Target, a META domain-containing protein from Rhodobacterales: MPPVGAWVLQSDPSITLEVDAEFNFYGQGPCNRYFGRFEVVETGLRSGPIGATLMACPNLDQEFAYFSALEATRSTAVEDGQLVLRSAEGAALVFSPQP

Starting binder, a nanobody (VHH): EVQLVESGGGLVQPGGSLRLSCTASGMIFNIYAMGWYRQAPGNQRELAATIYDTGSTYYADSVKGRFTISRDKNTVYLQMNSLKPEDTAVYYCHLIRVDDEGYYFLYWGQGTQVTVSS

Predicted complex (target, then binder):
């Protein structure tokens, strides 16, 4: 089930993630608005390409690191009201509900 | 549509060398950058090296002087010399393209394992 809702990254709440019922995702990255889609496959989830606006910014390294971690997601869960995105290697992104 | 196919990974002793390659297929134009991320177990992916459409390069501090990135059209290479155990990771090719409407799109491959061990 897609984790429908609006979320903020716990490590940096300026980063937002919204997920809809069709597993489309979009939000505000460190610099740019972004969007993409997860697909349900036999082994879990796979991300399609991540699209974003092309604003130059001093935090572009952080933005690409976030997009890379987001693309690496293979499963989602809502645990104690928090959204957890996990990669196959065990790394996780943890989001809280947007206030 | 866009697919990235990595090759060249494997097992090598410390001090050894490997050459990674990655070819992009599909309908690709306006390639802004190609490069390599890597991910060790339990860590987030990190950018190791990038080459931009201008020919400019970026290297993470941990690989400077040992890795060399190069590109020929839709193929990017990573020459990895003086390999250390801490270079052990899955290496992911990445590609950034820009469309005519001012959006960029980021792609990553499925990865190739590099293991540096005696």
């Amino acid at each position: 089930m897609p984790p429908v809702g609006a979320w903020v990254l716990q490590s940096d709440p300026s980063i937002t993630l919204e997920v809809d019922a069709e597993f489309n995702f979009y939000g505000q990255g460190p610099c740019n608005r972004y969007f993409g889609r997860f697909e349900v496959v036999e082994t879990g989830l796979r991300s399609g390409p991540i699209g974003a606006t092309l604003m130059a910014c001093p935090n572009l390294d952080q933005e690409f690191a976030y997009f890379s971690a987001l693309e690496a997601t293979r499963s989602t869960a809502v645990e104690d009201g928090q959204l957890v995105l996990r990669s196959a290697e065990g790394a996780a992104l943890v989001f809280s509900p947007q206030p | 549509e866009v697919q990235l196919v990595e090759s060249g990974g494997g097992l090598v002793q410390p001090g050894g060398s490997l050459r990674l390659s990655c070819t992009a297929s599909g309908m690709i134009f306006n390639i802004y950058a190609m490069g390599w991320y890597r991910q060790a177990p339990g860590n987030q992916r990190e950018l190791a090296a990038t080459i931009y459409d201008t020919g400019s390069t970026y290297y993470a501090d941990s690989v400077k002087g040992r890795f060399t990135i190069s590109r020929d059209k839709n193929t990017v290479y990573l020459q990895m010399n003086s390999l250390k155990p801490e270079d052990t990771a899955v290496y992911y090719c990445h590609l950034i393209r820009v469309d005519d409407e001012g959006y960029y799109f980021l792609y990553w491959g499925q990865g190739t394992q590099v293991t540096v061990s005696s």

The binder's CDR3 loop runs alongside target residues P49 to L54 and reaches F35 on a strand and F64 and F67 on a helix. Its framework meets target S68, E71, A72 and E89. Numbering is sequential along each chain and follows no antibody scheme. All structures and outcomes here are computed predictions, untested by experiment.

## Mutant 1

Q: Binder L106, in CDR3, rests against target F64 and F67 and makes a backbone hydrogen bond with I50. Is predicted binding enhanced by L to E at position 106?

A: No, greatly diminished. No reliable binding pose emerges, probably because a charge is costly to bury against two aromatic rings.

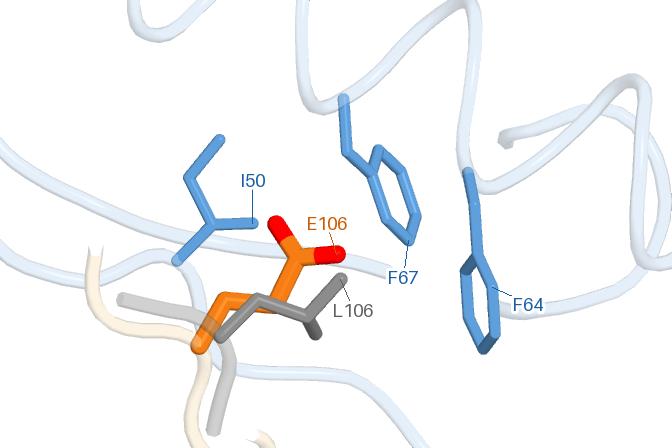
L to E at position 106, overlaid on the earlier pose near target I50, F64 and F67, with the old side chain gray, the new orange and the target blue. Dashes in these pictures mark polar contacts in a single prediction; the description keeps to bonds found in a majority of the models.

## Mutant 2

Q: Binder Y104, in CDR3, touches target A52, T53, L54 and F64, hydrogen-bonds to N32 and E63, and pairs backbones with A52. Say we engineer Y to R at position 104. Predicted gain, loss, or no real change?

A: A large loss, with no dependable pose. Arginine's charge likely suits the greasy L54 and F64 poorly, even with E63 nearby.

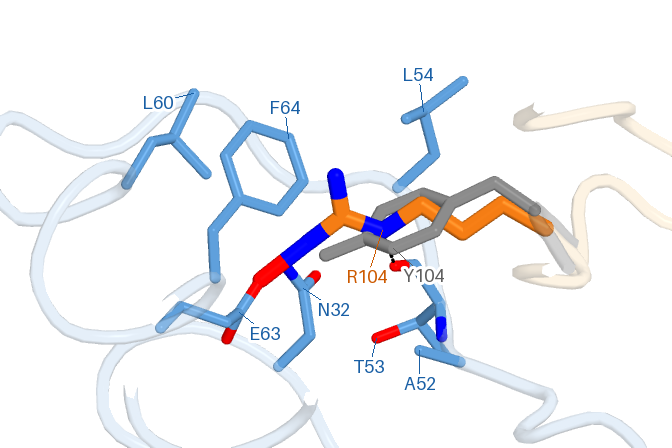
Y to R at position 104, among target residues including L54, E63 and F64.

## Mutant 3

Q: In CDR3, binder G102 grazes target T53 and L54, while L106 sits on F64 and F67. Would G to F at position 102, together with L to D at position 106, help or hurt the modelled interaction?

A: Hurt, badly, leaving the pose uncertain. Aspartate may repeat glutamate's problem, but the two replacements cannot be separated.

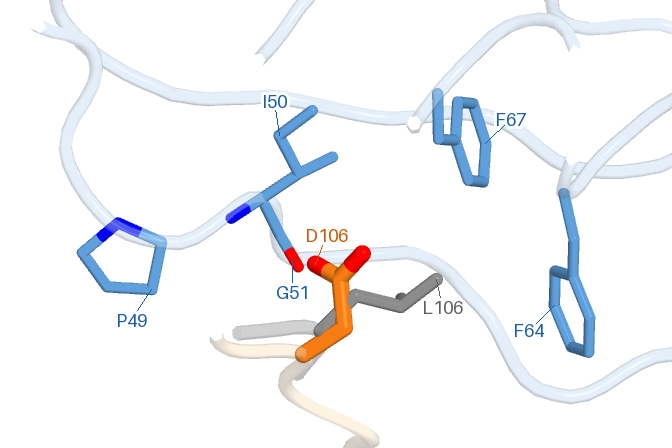
L to D at position 106, overlaid on the earlier pose near target I50, F64 and F67.

## Mutant 4

Q: Binder G102 only brushes target T53 and L54. Is G to R at position 102 likely to strengthen predicted binding?

A: Yes, likely, and this becomes the working design. R102 forms a backbone hydrogen bond with target L54, and binder Q44 reaches target A91. Binder Y104 loses its bond to target N32 and its packing with A52 and T53. Glycine is unusually flexible, so replacing it may steady the loop.

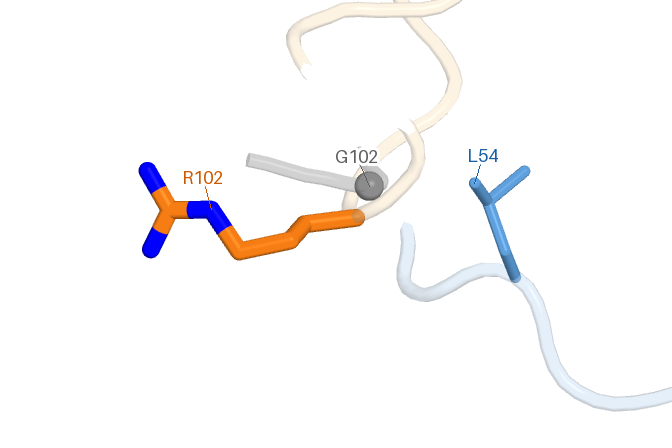
G to R at position 102, beside target L54.

## Mutant 5

Q: Binder L106 still covers target F64 and F67. Is predicted binding enhanced by L to S at position 106?

A: No, diminished. The backbone bond to target I50 survives, but serine reaches neither ring. Binder Y104 gains contacts with target A52, E63 and F67, apparently too little to offset the lost hydrophobic packing.

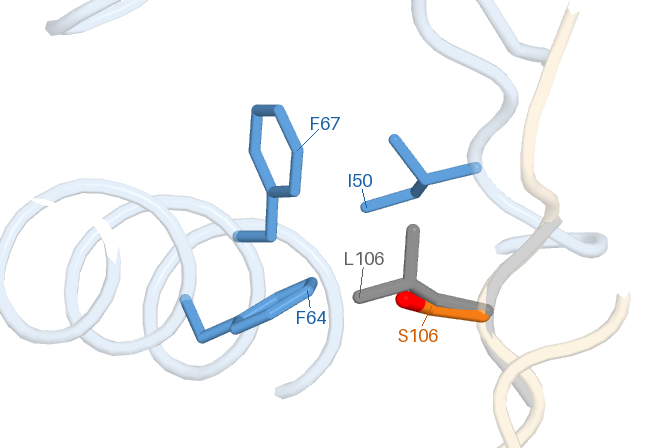
L to S at position 106, near target I50, F64 and F67.

## Mutant 6

Q: Binder Y104 now leans on target L54 and F64 and pairs backbones with A52. Say we introduce Y to I at position 104. Predicted gain, loss, or no real change?

A: Gain, giving a new working design. Isoleucine keeps those contacts and also packs against target A52. A compact hydrocarbon side chain seems to fit this nonpolar patch better than tyrosine's ring.

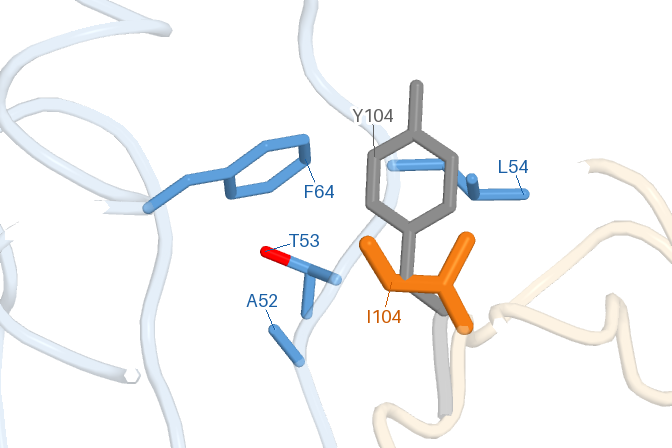
Y to I at position 104, with target A52, T53, L54 and F64.

## Mutant 7

Q: Binder A33, in CDR1, makes no lasting contact with the target. Would A to E at position 33 help or hurt the modelled interaction?

A: Neither, really. Glutamate also finds no steady partner, so its charge presumably matters little. The working design keeps alanine.

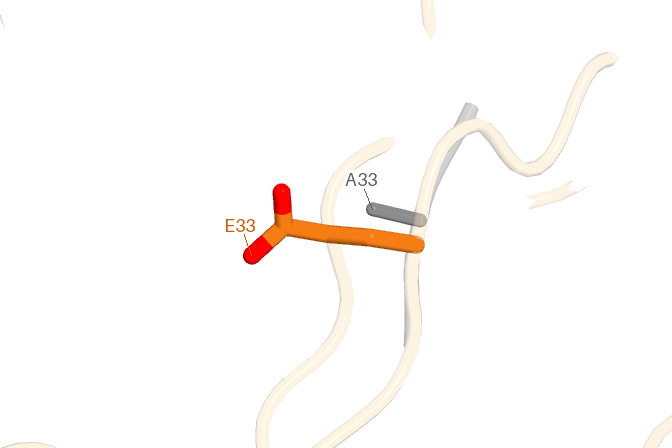
A to E at position 33, with no target residue close enough to draw.

## Mutant 8

Q: Binder I96, in CDR3, lies against target F64. Is I to K at position 96 likely to strengthen predicted binding?

A: No, it probably weakens it. Lysine hardly reaches target F64, and binder I104 loses that ring too, although binder Q39 gains a hydrogen bond to target S87. A long, charged side chain may disturb this hydrophobic cluster.

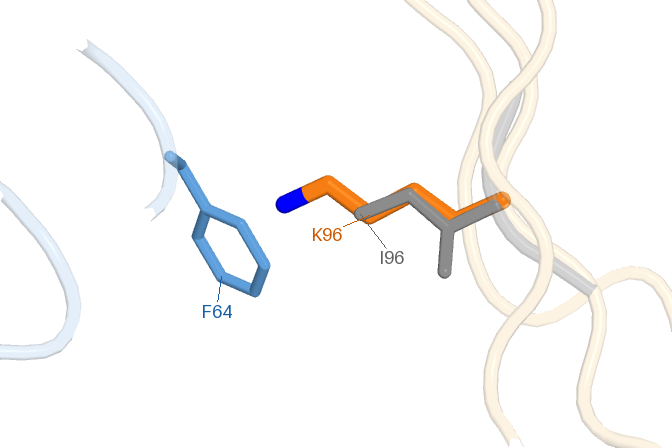
I to K at position 96, beside target F64.

## Mutant 9

Q: In the working design, binder R102 just skims target A52, T53 and L54. Is predicted binding enhanced by R to A at position 102?

A: No, essentially unaltered, and arginine stays. Alanine still brushes target T53 and L54. The earlier gain therefore seems to owe more to losing glycine than to adding a charge.

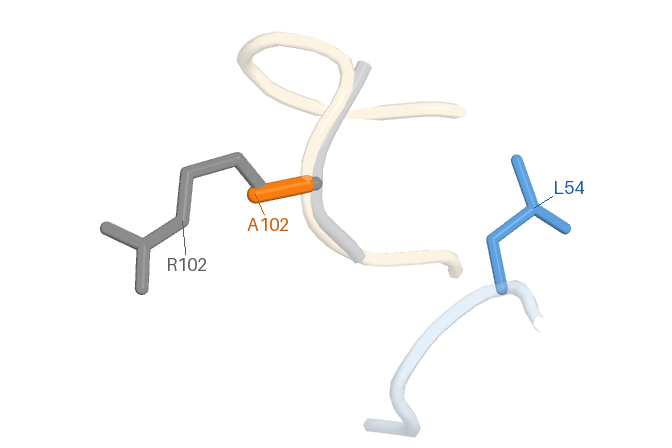
R to A at position 102, beside target L54.

## Mutant 10

Q: Binder L106 contacts target F64 and F67 and bonds to the I50 backbone. Say we make L to I at position 106. Predicted gain, loss, or no real change?

A: Loss. Isoleucine keeps the same partners, so contacts alone do not explain it. Branching closer to the backbone may give a poorer fit against the rings.

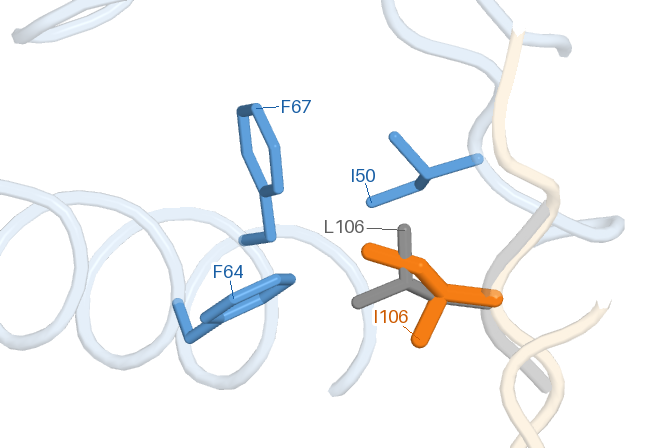
L to I at position 106, near target I50, F64 and F67.

## Mutant 11

Q: Binder I104 nestles against target A52, L54 and F64. Would I to T at position 104 help or hurt the modelled interaction?

A: Hurt, severely, and no credible pose remains. Threonine branches like isoleucine but is smaller and carries a hydroxyl, suggesting that this patch needs nonpolar bulk.

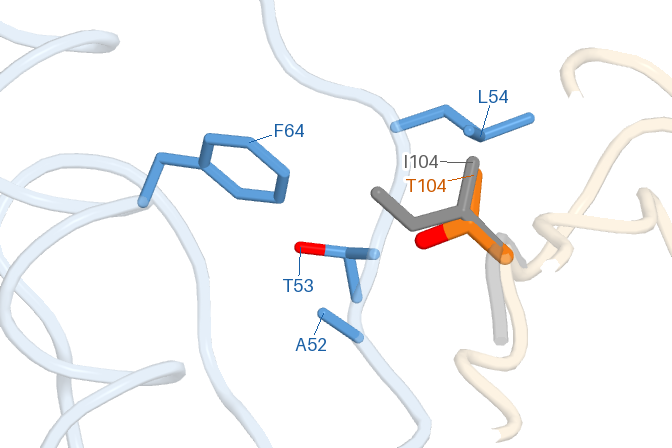
I to T at position 104, with target A52, T53, L54 and F64.

## Mutant 12

Q: Binder Y58, in CDR2, has no steady target contact, and Y107, in CDR3, rests on target P49. Is Y to N at position 58, together with Y to F at position 107, likely to strengthen predicted binding?

A: Yes, likely, and both enter the working design. N58 still has no steady partner, and F107 remains on target P49. Binder Q39 gains a hydrogen bond to target S87, while binder Y103 leaves target A52. These shifts offer no clear explanation, and neither replacement can be credited alone.

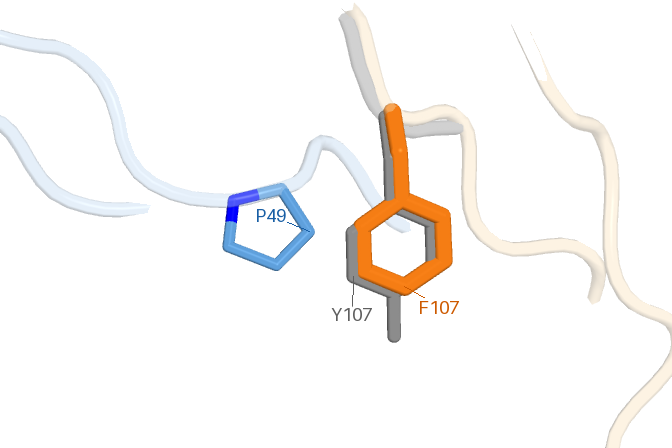
Y to F at position 107, beside target P49.

## Mutant 13

Q: Binder I104 still touches target A52, L54 and F64. Is predicted binding enhanced by I to D at position 104?

A: No, sharply diminished, with no trustworthy pose. Aspartate would have to shed water to enter this nonpolar patch, which probably costs too much.

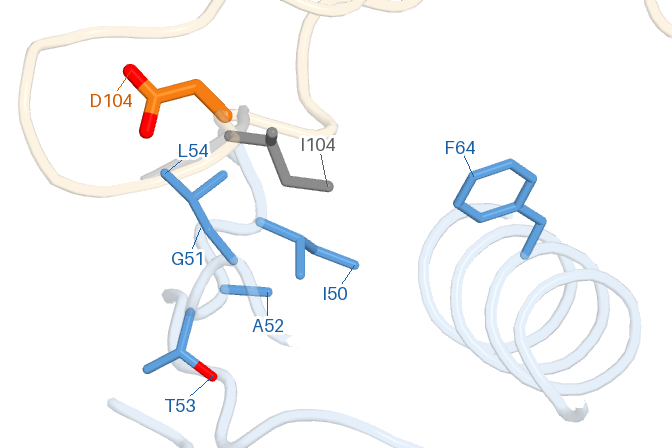
I to D at position 104, near target I50 to L54 and F64.

## Mutant 14

Q: Binder F107 lies on target P49. Say we try F to I at position 107. Predicted gain, loss, or no real change?

A: Loss, although isoleucine still touches target P49. Aromatic rings often stack well on proline, and a branched chain may be a poor substitute for that flat face.

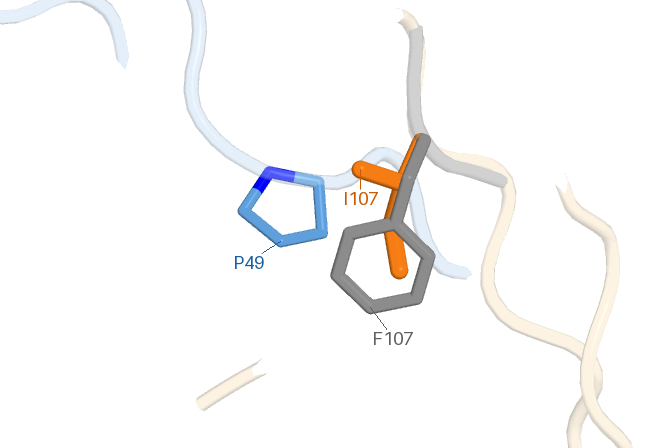
F to I at position 107, beside target P49.

## Mutant 15

Q: Binder I96 still meets target F64. Would I to A at position 96 help or hurt the modelled interaction?

A: Neither, really, so isoleucine stays. Both binder A96 and I104 lose touch with target F64. The penalty for lysine at 96 thus probably reflects its charge or length more than missing contacts.

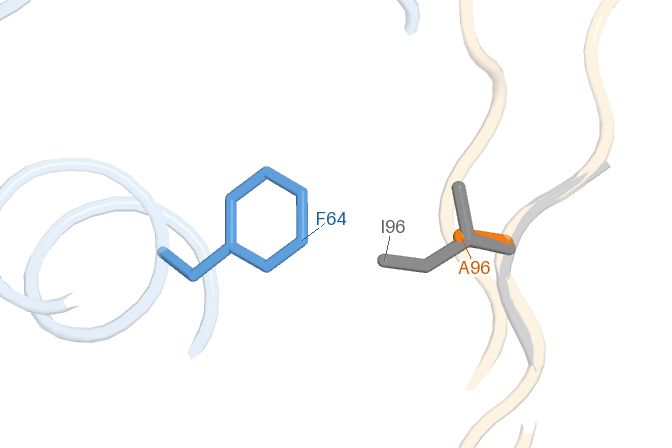
I to A at position 96, beside target F64.

## Mutant 16

Q: Binder I104 packs against target A52, L54 and F64. Is I to Y at position 104, restoring the original residue, likely to strengthen predicted binding?

A: No, it probably weakens it. Tyrosine keeps the backbone bond to target A52 but packs only against L54, again suggesting that isoleucine fits better.

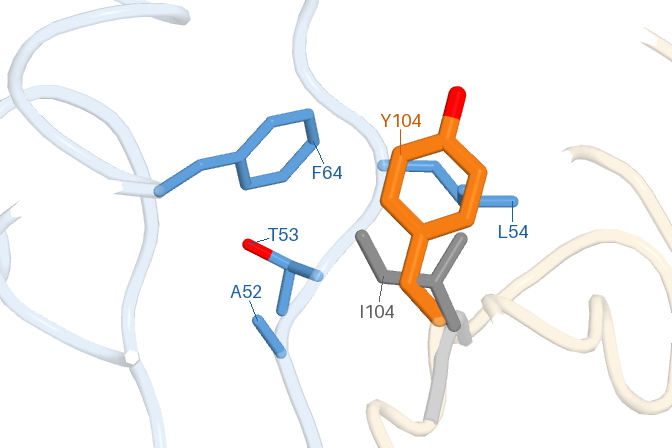
I to Y at position 104, with target A52, T53, L54 and F64.

## Mutant 17

Q: In CDR3, binder V98 grazes target L54, and I104 contacts A52, L54 and F64. Is predicted binding enhanced by V to I at position 98, together with I to L at position 104?

A: No, essentially unaltered, and neither is kept. I98 remains marginal. L104 retains target L54, F64 and the backbone bond, but loses its A52 packing. Leucine seems acceptable, though the two effects could offset each other.

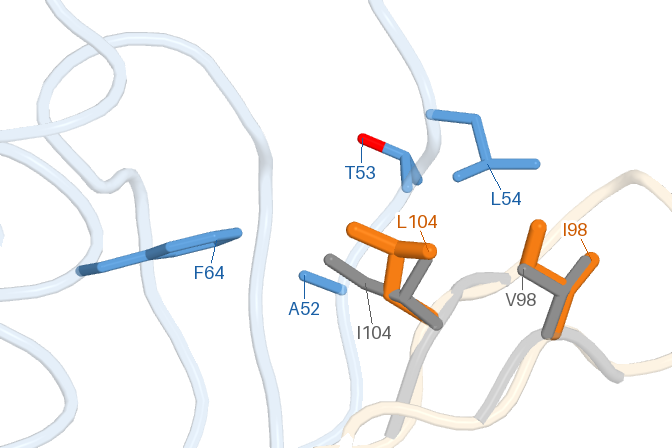
V to I at position 98 and I to L at position 104, with target A52, T53, L54 and F64.

## Mutant 18

Q: Binder R102 lightly touches target A52, T53 and L54. Say we engineer R to Q at position 102. Predicted gain, loss, or no real change?

A: No real change, so arginine remains. Glutamine makes the same faint contacts, further suggesting that charge is unimportant here.

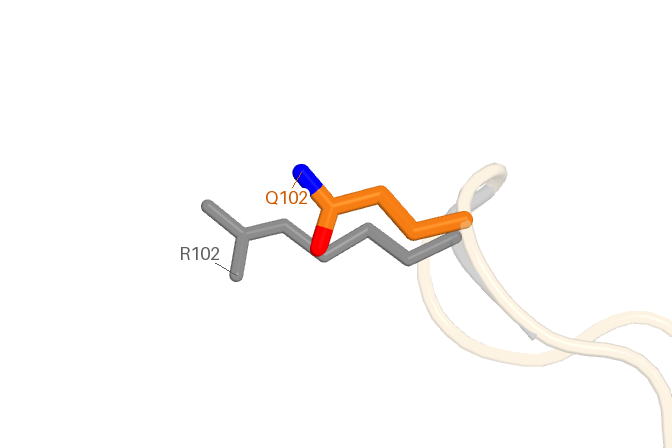
R to Q at position 102, with no target residue close enough to draw.

## Mutant 19

Q: Binder I104 sits among target A52, L54 and F64. Would I to H at position 104 help or hurt the modelled interaction?

A: Hurt, greatly. Histidine keeps the backbone bond to target A52 but packs only against L54, while binder Y103 regains target A52. Tyrosine makes the same contacts at 104 with a smaller penalty, so histidine's greater polarity may be responsible.

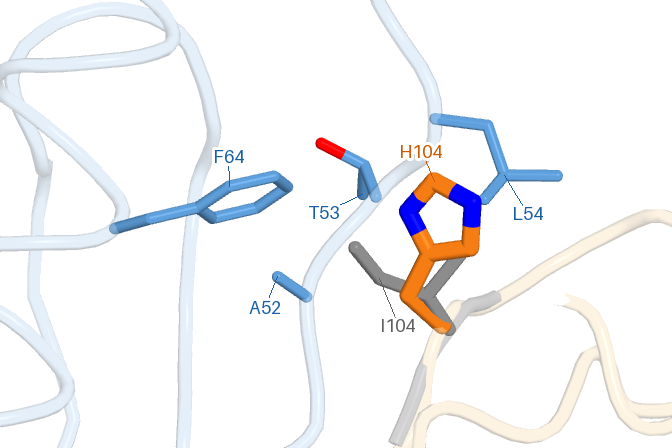
I to H at position 104, with target A52, T53, L54 and F64.

## What the target wants

The best design overall is mutant 12: EVQLVESGGGLVQPGGSLRLSCTASGMIFNIYAMGWYRQAPGNQRELAATIYDTGSTNYADSVKGRFTISRDKNTVYLQMNSLKPEDTAVYYCHLIRVDDERYIFLFWGQGTQVTVSS

It carries Y to N at position 58, G to R at position 102, Y to I at position 104 and Y to F at position 107. Its predicted binding is far better than the starting design's, and its interface is modelled with confidence.

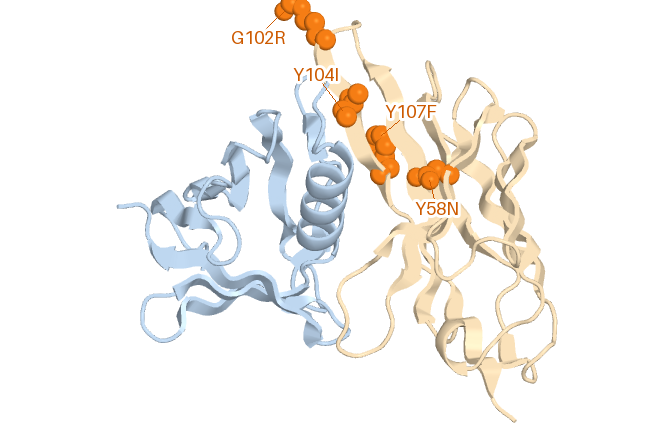
The whole final complex, with the target pale blue, the binder pale orange and the changed side chains as orange spheres.

The predictions favor a hydrophobic CDR3 whose positions 104 and 106 bond to the backbones of target A52 and I50. Binder position 104 prefers isoleucine, or possibly leucine, against target L54 and F64. Position 106 prefers leucine against F64 and F67, and position 107 an aromatic ring on P49. Position 102 does equally well with arginine, alanine or glutamine, all apparently preferable to glycine.

Other contacts go untested. Binder Y103 and F105 cover target F35, and binder W108 rests on the helix at F67, S68 and E71. Binder R45 forms a salt bridge with target E71, while binder Q39, Y92 and Q110 hydrogen-bond to target S87, E89 and R46, respectively.

Above all, the predictions argue against charged or polar side chains at binder positions 104 and 106. They also disfavor lysine at 96, tyrosine at 104, and isoleucine at 106 or 107, so the target appears to want the right shape as well as a nonpolar surface.